The target is the toxin component of a toxin-antitoxin system, a PIN-family protein from Alphaproteobacteria.

Target sequence: MIVVVDTSVIISAALKRDSPPDLALEAALSPHNQMIISREVRDEYREVLFRPKFDRFAPVARRAQLLDTLVDAAILISVTIDIHECADPKDDKYLALAHAGRADVIVSSDDHLLRLHPWRGIAILNPKNFIARAAITPG

Starting binder, a 71-residue minibinder: SEVTKIATEIITYLLENPDEKDDQKVHRKAMSLFDKIKKIATEEELDEAQDALADTAPEIDDYELIALFLT

The predicted pose of the binder on its target:
């Protein structure tokens, strides 16, 4: 599956090892799946991962390693379309990326995105439901 | 302030419902209240509310929800 991952799932994975978001991210990075990013999404991952508020939960070095892993593993998609369909406009970038990259799934815990499921033939699943789908269709 | 009252309401709600940490109902209500904070808070008030919510993370033990607040 071609996978887009919401920033909050990336953060949650960084904050708690072996949580549903962490397991979902591991599944998204598995050889059977391909994570995609855009410049806007990557820039958000970097900006949010290094907010000082997260220092109390996870060392900066660990968050830096996670970002490096994601950037190295993901395919960068050039996104030239504008989409304005989410109730929270900051989340439109995931829809644009998913459409431009022909994603099969967006992984998100945000109800503003989850309520759009299914969106233009793209699944929008929370971490638990993505893990369940990845276990059924490992390729 | 109204921001502080809402943040306290979120914290109280989460602490009173510990067995349903991953319940979609719990997350939906908590985020509905947090969305109200985002609409009315100054940058400083939002920052303070996020700090208060983050400080409760060990007791709440719901890092998916904490990440949503802080993202």
């Amino acid at each position: 599956m071609i996978v887009v991952v919401d920033t909050s799932v990336i953060i949650s994975a960084a904050l708690k090892r072996d949580s549903p978001p962490d397991l979902a991210l591991e599944a998204a990075l598995s050889p059977h799946n391909q994570m995609i990013i855009s410049r806007e999404v990557r820039d958000e991952y970097r900006e949010v991962l290094f907010r000082p508020k997260f220092d109390r939960f996870a060392p900066v070095a660990r968050r830096a390693q996670l970002l490096d892993t994601l950037v190295d593993a993901a395919i960068l998609i050039s996104v030239t379309i504008d989409i304005h369909e989410c109730a929270d406009p900051k989340d439109d970038k995931y829809l644009a990326l998913a459409h431009a990259g022909r994603a099969d799934v967006i992984v998100s815990s945000d109800d503003h995105l989850l309520r759009l499921h299914p969106w233009r033939g793209i699944a929008i699943l929370n971490p638990k439901n993505f893990i369940a789908r990845a276990a059924i269709t490992p390729g | 302030s109204e921001v502080t009252k809402i943040a306290t309401e979120i914290i109280t709600y989460l602490l009173e419902n510990p067995d349903e940490k991953d319940d979609q109902k719990v997350h939906r209500k908590a985020m509905s209240l947090f969305d109200k904070i985002k609409k009315i808070a100054t940058e400083e008030e939002l920052d303070e509310a996020q700090d208060a919510l983050a400080d409760t993370a060990p007791e709440i033990d719901d890092y998916e929800l904490i990440a949503l607040f802080l993202t």

No laboratory binding results appear here: every structure, contact and outcome described below was computed.

## Round 1: Tyr63Phe and Leu68Met

The starting binder was the first current lead, and this round tried Tyr63Phe with Leu68Met, both on helix 4. The pair was predicted to bind far worse, so neither swap was kept. In the lead, Tyr63 lay against the target's Leu15, Lys16 and Phe57, and its backbone hydrogen-bonded to Ser12. Leu68 covered Ser109 and Asp110. The model could not place the variant reliably, so its new contacts are unknown. Both swaps are mild and keep the side chains largely nonpolar, so the contacts do not explain so large a loss.

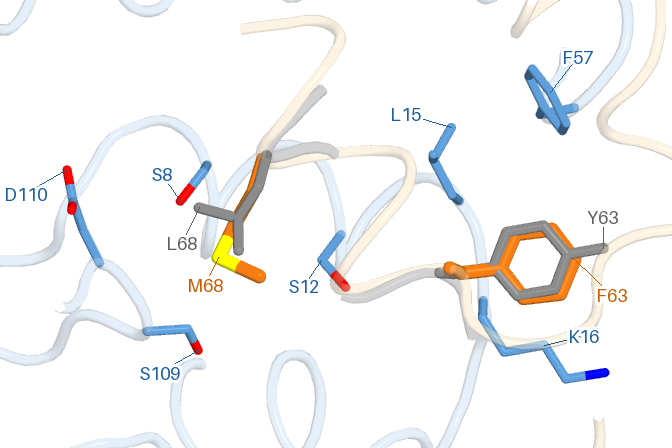
Tyr63Phe and Leu68Met, with the old side chains in gray, the new ones in orange and target residues including Ser12, Leu15, Lys16 and Ser109 in blue. The close-ups each come from a single predicted structure, whose polar contacts are dashed; a bond that most other predictions lack is treated as absent in the text.

## Round 2: Lys38Thr and Ala54Thr

Lys38Thr on helix 2 was paired with Ala54Thr on helix 3. Together they ranked far lower than the current lead, which stayed unchanged. Lys38 had formed a salt bridge with the target's Asp88, and threonine, being uncharged, cannot replace it. Ala54 had rested on the target's Phe57, where threonine brings extra bulk and a polar group. The lost charge pair may have contributed, but no dependable pose emerged, and the two effects cannot be separated.

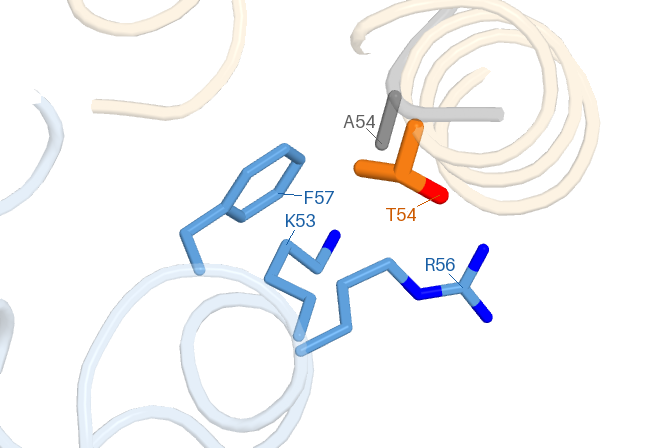
Ala54Thr beside the target's Lys53, Arg56 and Phe57.

## Round 3: Asp22Glu and Leu70Lys

Here Asp22Glu, in a loop, accompanied Leu70Lys, near the end of helix 4. The model made this double variant much less likely to bind, and the lead was retained. Asp22 had no steady contact with the target. Leu70, by contrast, packed on the target's Lys53 and Phe54, while its backbone hydrogen-bonded to Arg51. A plausible reason for the loss is charge: lysine would put a positive group near Lys53 and Arg51, both positive themselves. Without a trustworthy pose, that remains an inference.

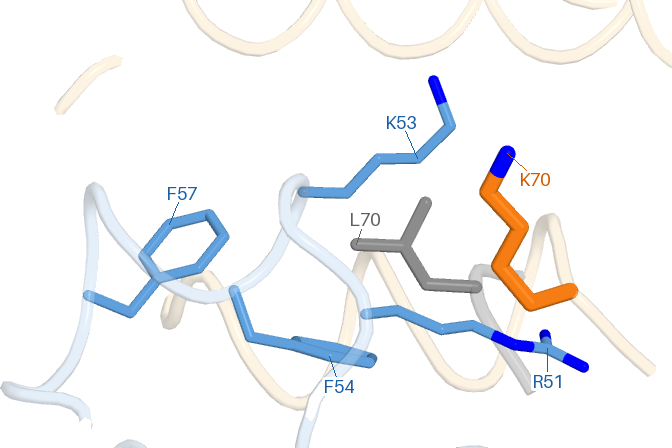
Leu70Lys laid onto the earlier design's pose, near the target's Arg51, Lys53, Phe54 and Phe57.

## Round 4: Asp55Glu and Ile66Thr

The next swaps were Asp55Glu on helix 3 and Ile66Thr on helix 4. Predicted binding was essentially level with the current lead, and the swaps were not carried forward. Asp55 had paired with the target's Arg56; Glu55, though equally negative, only grazed it. Thr66 still rested on Phe57, as Ile66 had. Elsewhere, the binder's Asp61 lost its salt bridge with Lys16. The flat outcome suggests that these charge pairs counted for little in this setting, or that their loss was offset by something the contacts do not show.

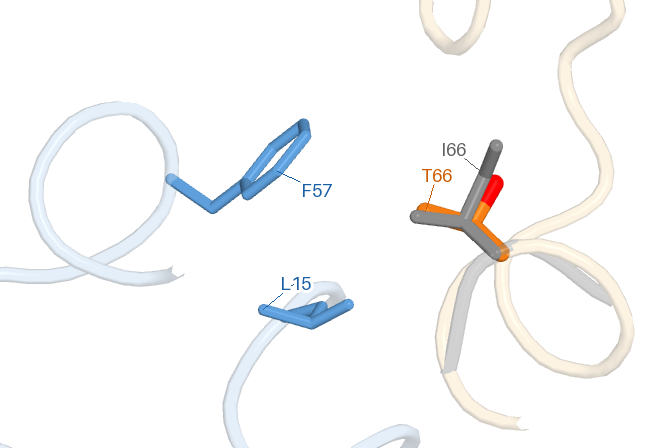
Ile66Thr beside the target's Leu15 and Phe57.

## Round 5: Asp55Ile and Ala57Arg

Two helix 3 positions changed together: Asp55Ile and Ala57Arg. The result was a large predicted loss, and the lead kept its original residues. Asp55 had offered a negative charge to the target's Arg56, which isoleucine cannot do. Ala57 had sat against Phe57 of the target, and arginine is both much larger and positively charged. Replacing a negative charge and adding a positive one beside Arg56 was probably unfavorable, although the model gave no reliable pose and the pair cannot be split.

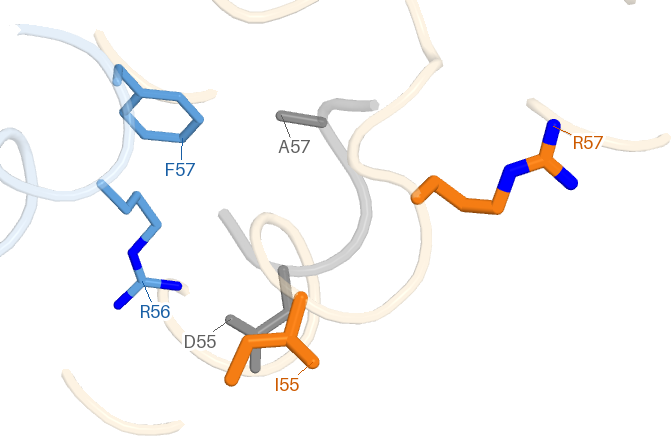
Asp55Ile and Ala57Arg laid onto the earlier design's pose, near the target's Arg56 and Phe57.

## Round 6: Ala67Lys and Leu70Ile

On helix 4, Ala67Lys was combined with Leu70Ile. By the model, the variant was far less likely to bind than the current lead, so both positions reverted. Small Ala67 had fitted against the target's Ile11 and Ser12, while Leu70 packed on Lys53 and Phe54. Lysine is long and charged, a poor match for the nonpolar surface of Ile11, and isoleucine is a much gentler change. That makes Ala67Lys the likelier culprit, but the variant had no dependable pose to confirm it.

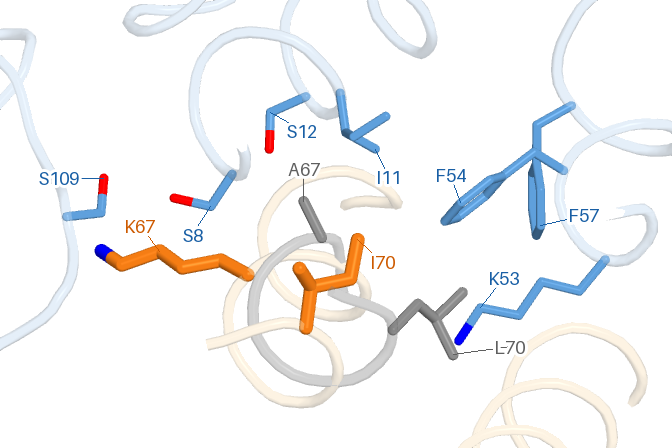
Ala67Lys and Leu70Ile near target residues including Ile11, Ser12, Lys53 and Phe54.

## Round 7: Ala54Tyr and Tyr63Leu

This round moved a tyrosine in and another out: Ala54Tyr on helix 3, Tyr63Leu on helix 4. The combination was predicted to bind worse, and the lead stood. Tyr54 actually gained contacts, packing on the target's Lys53, Arg56 and Phe57 and hydrogen-bonding to the backbone of Lys53. Leu63 still covered Leu15, Lys16 and Phe57, but the backbone hydrogen bond to Ser12 was gone. That loss may have mattered, though more contact at position 54 plainly did not guarantee a better prediction.

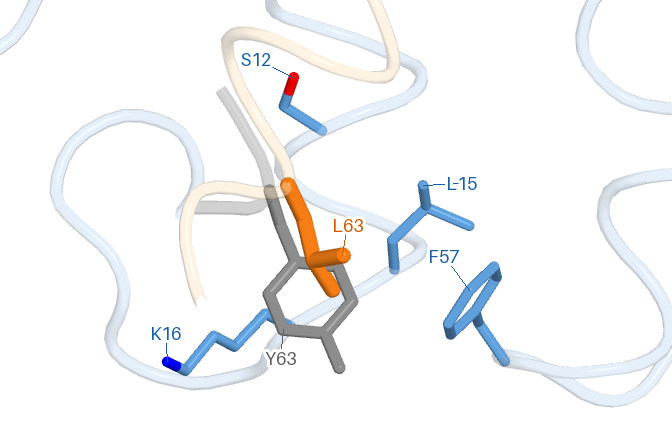
Tyr63Leu beside the target's Ser12, Leu15, Lys16 and Phe57.

## Round 8: Gln24Arg and Tyr63Ala

Gln24Arg on helix 2 was tried with Tyr63Ala on helix 4. It was computed to be unfavorable overall, and neither swap entered the lead. Residue 24 only brushed the target's Asn126 before and after. Ala63 kept the backbone hydrogen bond to Ser12 and some contact with Lys16, but no longer reached Leu15 or Phe57. The simplest inference is that alanine was too small to fill tyrosine's place. The binder's Arg28 also ended up close to the target's Arg115, a pairing of like charges.

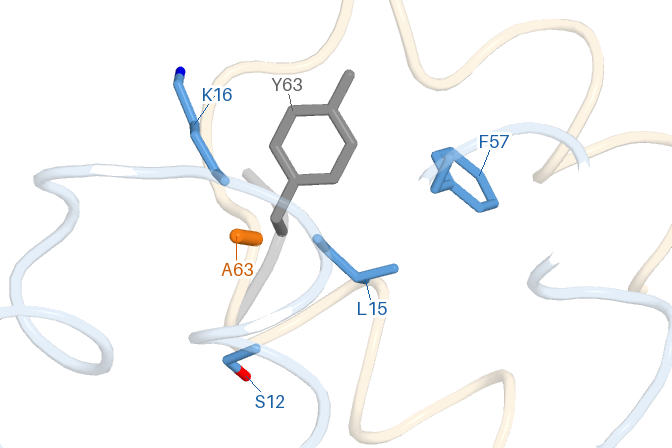
Tyr63Ala beside the target's Ser12, Leu15, Lys16 and Phe57.

## Round 9: Gln50Asp and Ala67His

Gln50Asp on helix 3 joined Ala67His on helix 4. The variant ranked far below the current lead, which was left as it was. Gln50 had packed on the target's Lys53, and aspartate's negative charge might have been expected to suit that lysine. Ala67 had nestled against Ile11 and Ser12, where histidine is bulkier and more polar. Crowding at position 67 is a reasonable suspicion, but no reliable pose was available to test it.

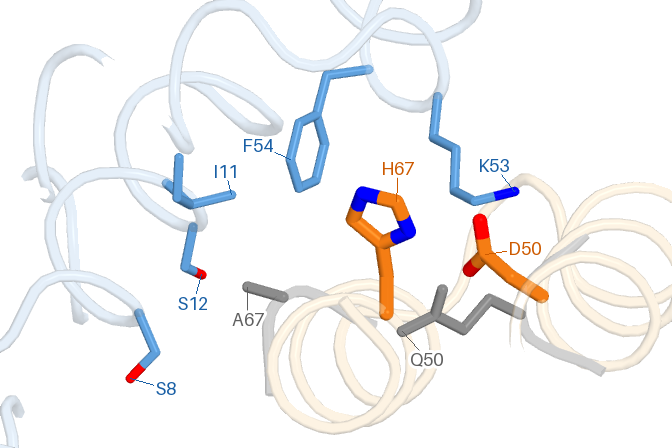
Gln50Asp and Ala67His laid onto the earlier design's pose, near target residues including Ile11, Ser12 and Lys53.

## Round 10: Ile11Thr and Glu64Met

The swaps were Ile11Thr, on the binder's helix 1, and Glu64Met, on helix 4. This pair was less likely to bind, by the model, and was set aside. The binder's residue 11 had no steady target contact in either form. Glu64 had packed on Pro21, Ser109 and Pro127 and hydrogen-bonded to Ser109. Met64 gave up that hydrogen bond and Pro127, but reached Ser8, Val9 and Ser12 while keeping the backbone hydrogen bond to Ser12. Its broader nonpolar contact looks favorable, so the contacts do not explain the loss.

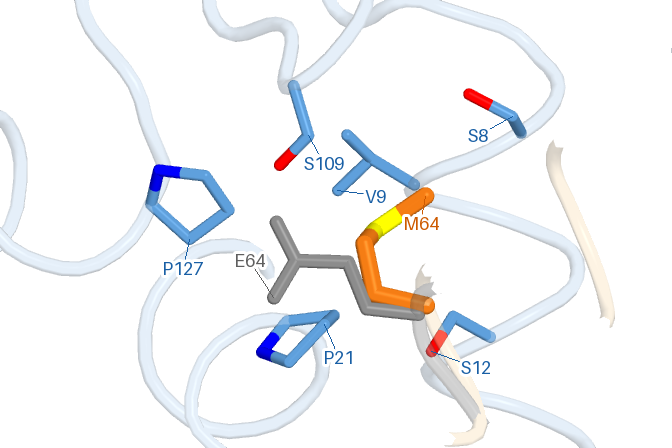
Glu64Met near target residues including Ser8, Val9, Ser12, Pro21 and Ser109.

## Round 11: Ala67Leu and Leu70Asp

Ala67Leu and Leu70Asp altered two neighboring contact positions on helix 4. The model predicted a severe loss, and the lead retained alanine and leucine. Ala67 had sat on the target's Ile11 and Ser12; leucine is nonpolar too, but larger. Leu70 had packed on Lys53 and Phe54. Aspartate could in principle attract Lys53, yet it gives up the greasy surface that suited Phe54, which may be why the swap failed. The pose was not dependable, and either change could be responsible.

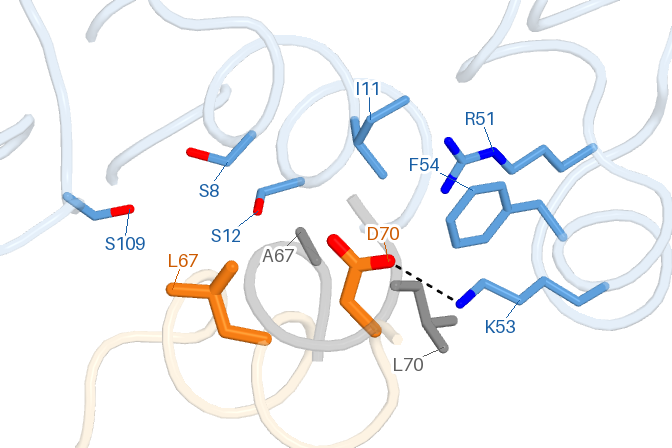
Ala67Leu and Leu70Asp near target residues including Ile11, Ser12, Lys53 and Phe54.

## Round 12: Ala54Leu and Leu70Ile

Ala54Leu on helix 3 was tested with Leu70Ile on helix 4. The two were predicted to perform about as well as the current lead, and were not adopted. Leu54 kept Phe57 and added contact with Lys53. Ile70 held Phe54 and the backbone hydrogen bond to Arg51 but let go of Lys53. Ala67 also gained contact with Ser8, while Asp61 lost its salt bridge with Lys16. Both new side chains are nonpolar like the old ones, and the small gains and losses may simply have balanced.

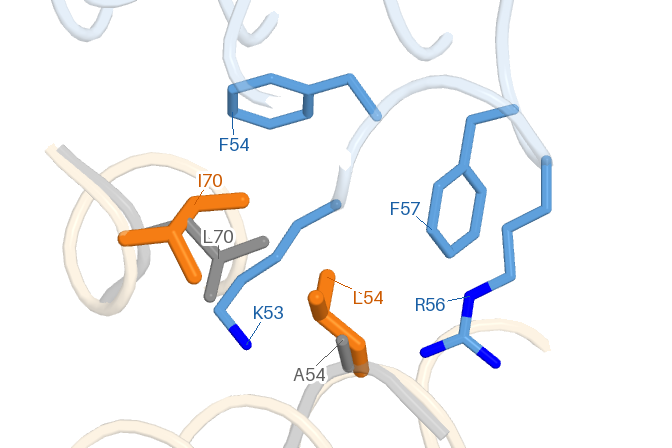
Ala54Leu and Leu70Ile beside the target's Lys53, Phe54, Arg56 and Phe57.

## Round 13: Pro58Tyr and Glu64Met

Glu64Met returned, this time with Pro58Tyr on helix 3. The pair was predicted to bind far better, and both swaps became part of the current lead. Pro58 had made no steady target contact, whereas Tyr58 packed on Phe57, a natural match between aromatic rings. Met64 made the same contacts as in Round 10. Around them, Gln24 gained a hydrogen bond to Asn126, and Ile66 gained contact with Leu15, while Ala57 and Tyr63 drew away from Phe57 and Asp61 lost Lys16. Tyr58 is a likely contributor, but neither swap was tested alone.

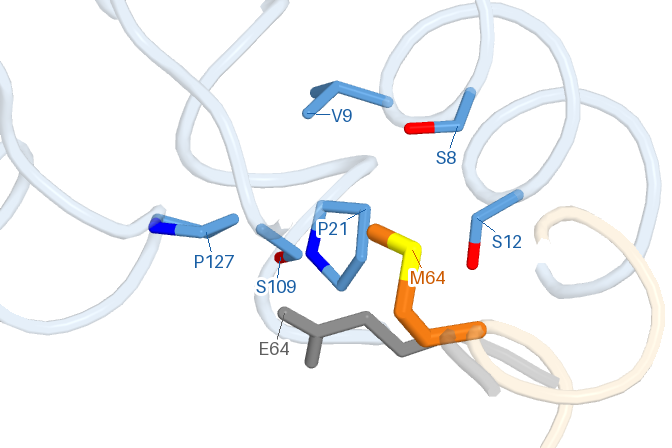
Glu64Met near target residues including Ser8, Val9, Ser12, Pro21 and Ser109.

## Round 14: Ala54Phe and Leu70Tyr

Against the updated lead, Ala54Phe on helix 3 was paired with Leu70Tyr on helix 4. It ranked far lower, so Tyr58 and Met64 stayed without further additions. Phe54 still packed on Phe57. Tyr70 kept Lys53, Phe54 and the backbone hydrogen bond to Arg51, but lost the contact with Phe57 that Leu70 had in this lead. Nearby, Gln50 left Lys53, and Thr71 lost both Val48 and its backbone hydrogen bond to Arg51. The larger rings may have disturbed this end of the interface.

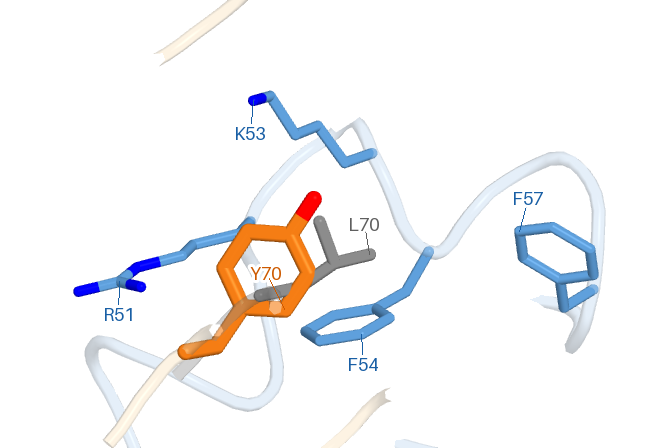
Leu70Tyr beside the target's Arg51, Lys53, Phe54 and Phe57.

## Round 15: Arg28Phe and Leu70Tyr

Leu70Tyr appeared again, now with Arg28Phe on helix 2. The outcome was a predicted loss, and the lead was unchanged. Arg28 had both packed on the target's Asp111 and formed a salt bridge with it; Phe28 kept only the packing, since it carries no charge. Tyr70 again lost Phe57. Contacts from Asp47 and Gln50 to Lys53, and from Ala54 to Phe57, also disappeared. The missing salt bridge probably hurt, but it was not the only thing to change.

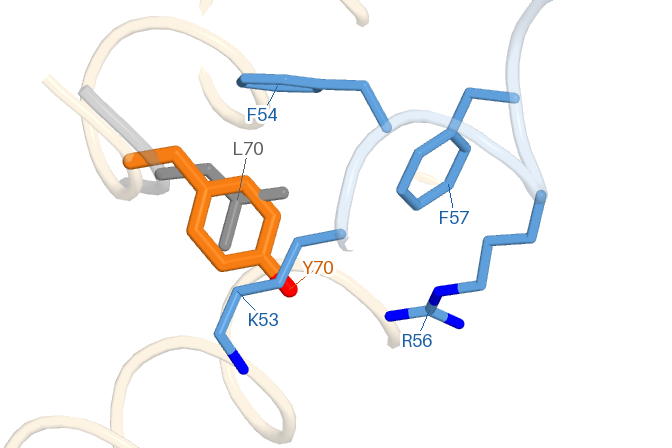
Leu70Tyr beside the target's Lys53, Phe54, Arg56 and Phe57.

## Round 16: Asp55Val and Leu70Met

Asp55Val on helix 3 and Leu70Met on helix 4 were swapped in together. By the model, they made the binder less likely to bind, and the lead kept Asp55 and Leu70. Val55 barely reached Arg56, having no charge with which to hold it. Met70 preserved most of leucine's contacts but not Phe57. Gln50 exchanged its packing on Lys53 for a hydrogen bond, and Thr71 lost its backbone hydrogen bond to Arg51. Loss of the Asp55 charge is one plausible reason among several.

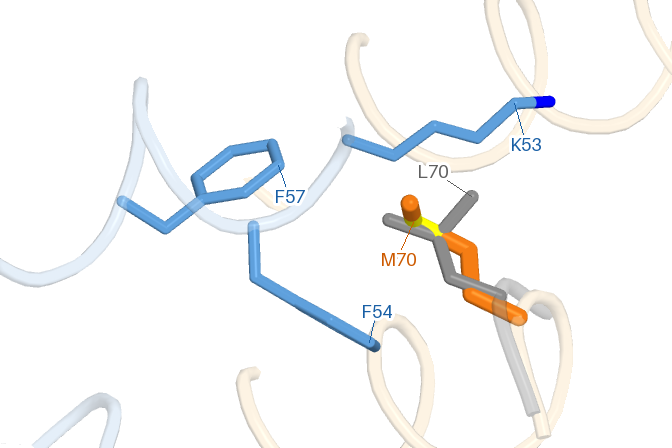
Leu70Met beside the target's Lys53, Phe54 and Phe57.

## Round 17: Ala54Pro and Ile66Leu

Ala54Pro, within helix 3, was joined by Ile66Leu on helix 4. The prediction was much worse than for the current lead, and neither swap was accepted. Ala54 had rested on Phe57, and Ile66 on Leu15 and Phe57. Leucine is close to isoleucine in size and polarity, but proline commonly disrupts helices. Damage to helix 3 is therefore the likelier cause, although the model offered no dependable pose to show it.

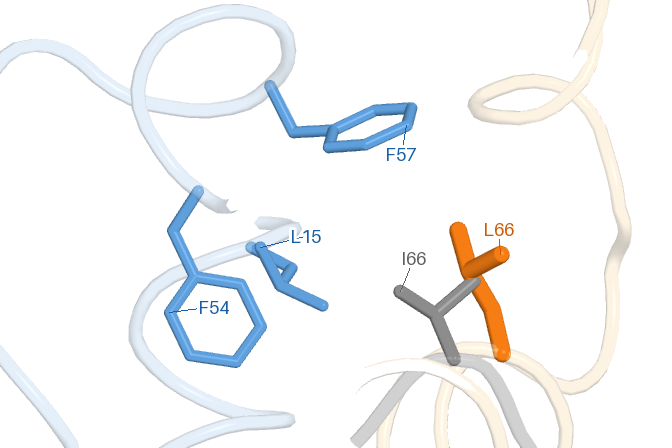
Ile66Leu beside the target's Leu15, Phe54 and Phe57.

## Round 18: Asp23Ser and Gln50Glu

Asp23Ser on helix 2 came with Gln50Glu on helix 3. The pair ranked about equal to the current lead, which remained in place. Asp23 had formed a salt bridge with the target's Lys128; Ser23 made no steady contact. Glu50, meanwhile, turned Gln50's packing on Lys53 into a salt bridge. One charge pair was lost and another gained, which could account for the even result.

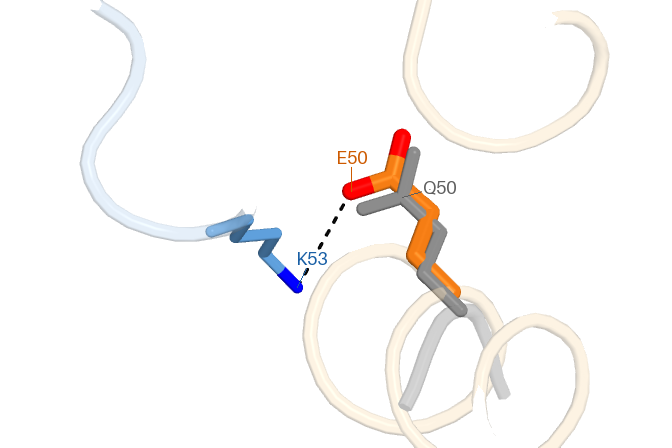
Gln50Glu beside the target's Lys53.

## Round 19: Tyr63Phe and Leu68Met

The pair from Round 1 was tried again, now alongside Tyr58 and Met64. This time it was predicted to bind better, and both swaps joined the current lead. Phe63 packed on Leu15 and Lys16 just as Tyr63 had in this lead, so dropping the hydroxyl cost no listed contact. Leu68 had only skimmed Ser8 and Ser109, while Met68 settled firmly on Ser109. That firmer contact may explain the gain. The reversal from Round 1 suggests that the surrounding residues matter, though the contacts do not show how.

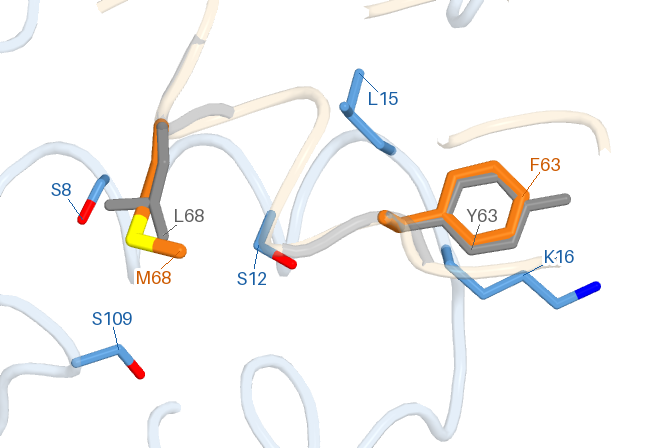
Tyr63Phe and Leu68Met near the target's Ser8, Ser12, Leu15, Lys16 and Ser109.

## The final design

The last lead was also the best design overall: the starting binder plus Pro58Tyr, Glu64Met, Tyr63Phe and Leu68Met. It was predicted to bind far better than the start.

Final binder: SEVTKIATEIITYLLENPDEKDDQKVHRKAMSLFDKIKKIATEEELDEAQDALADTAYEIDDFMLIAMFLT

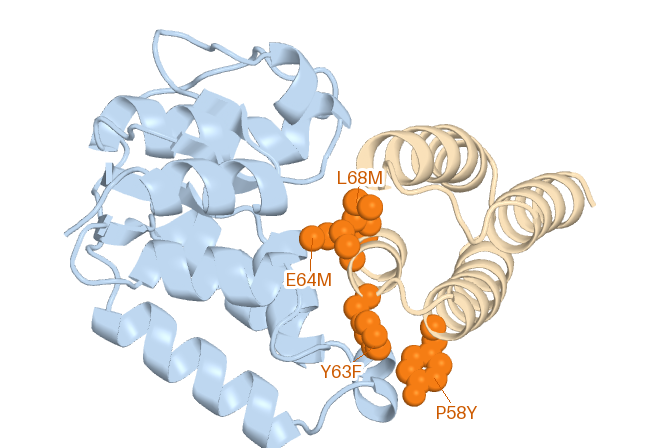
The whole final complex, with the target in pale blue, the binder in pale orange and the side chains that differ from the start as orange spheres.

## What this target wants from a binder

The predictions favor a nonpolar helix 4 laid along the target's surface. Position 63 wants a sizeable nonpolar or aromatic side chain against Leu15 and Lys16; leucine and alanine both came in losing pairs. Methionine at 64 and 68 suits the stretch around Ser8, Val9 and Ser109, but each had mixed results depending on its partners. Position 67 is best kept as alanine, since lysine, histidine and leucine all appeared in heavily losing pairs. Leucine remains the safest choice at 70, beside Lys53, Phe54 and Phe57: isoleucine once held level, while lysine, aspartate, tyrosine and methionine never did.

On helix 3, an aromatic residue at 58 is favored for meeting Phe57. Position 54 did best small or simply nonpolar, as alanine or leucine, and proline there is a clear risk. Negative charges at 47, 51 and 55 face Lys53 and Arg56; at 55, the uncharged replacements accompanied losses, while glutamate held level. Position 50 tolerated glutamine or glutamate. On helix 2, Arg28 is worth keeping opposite Asp111.

What to avoid, on these predictions, is positive charge near Arg51, Lys53 and Arg56, bulk at position 67, and judging a swap from one background alone. Most swaps were tested in pairs, so these preferences are leads for further testing, and whether any of the designs truly binds is unknown.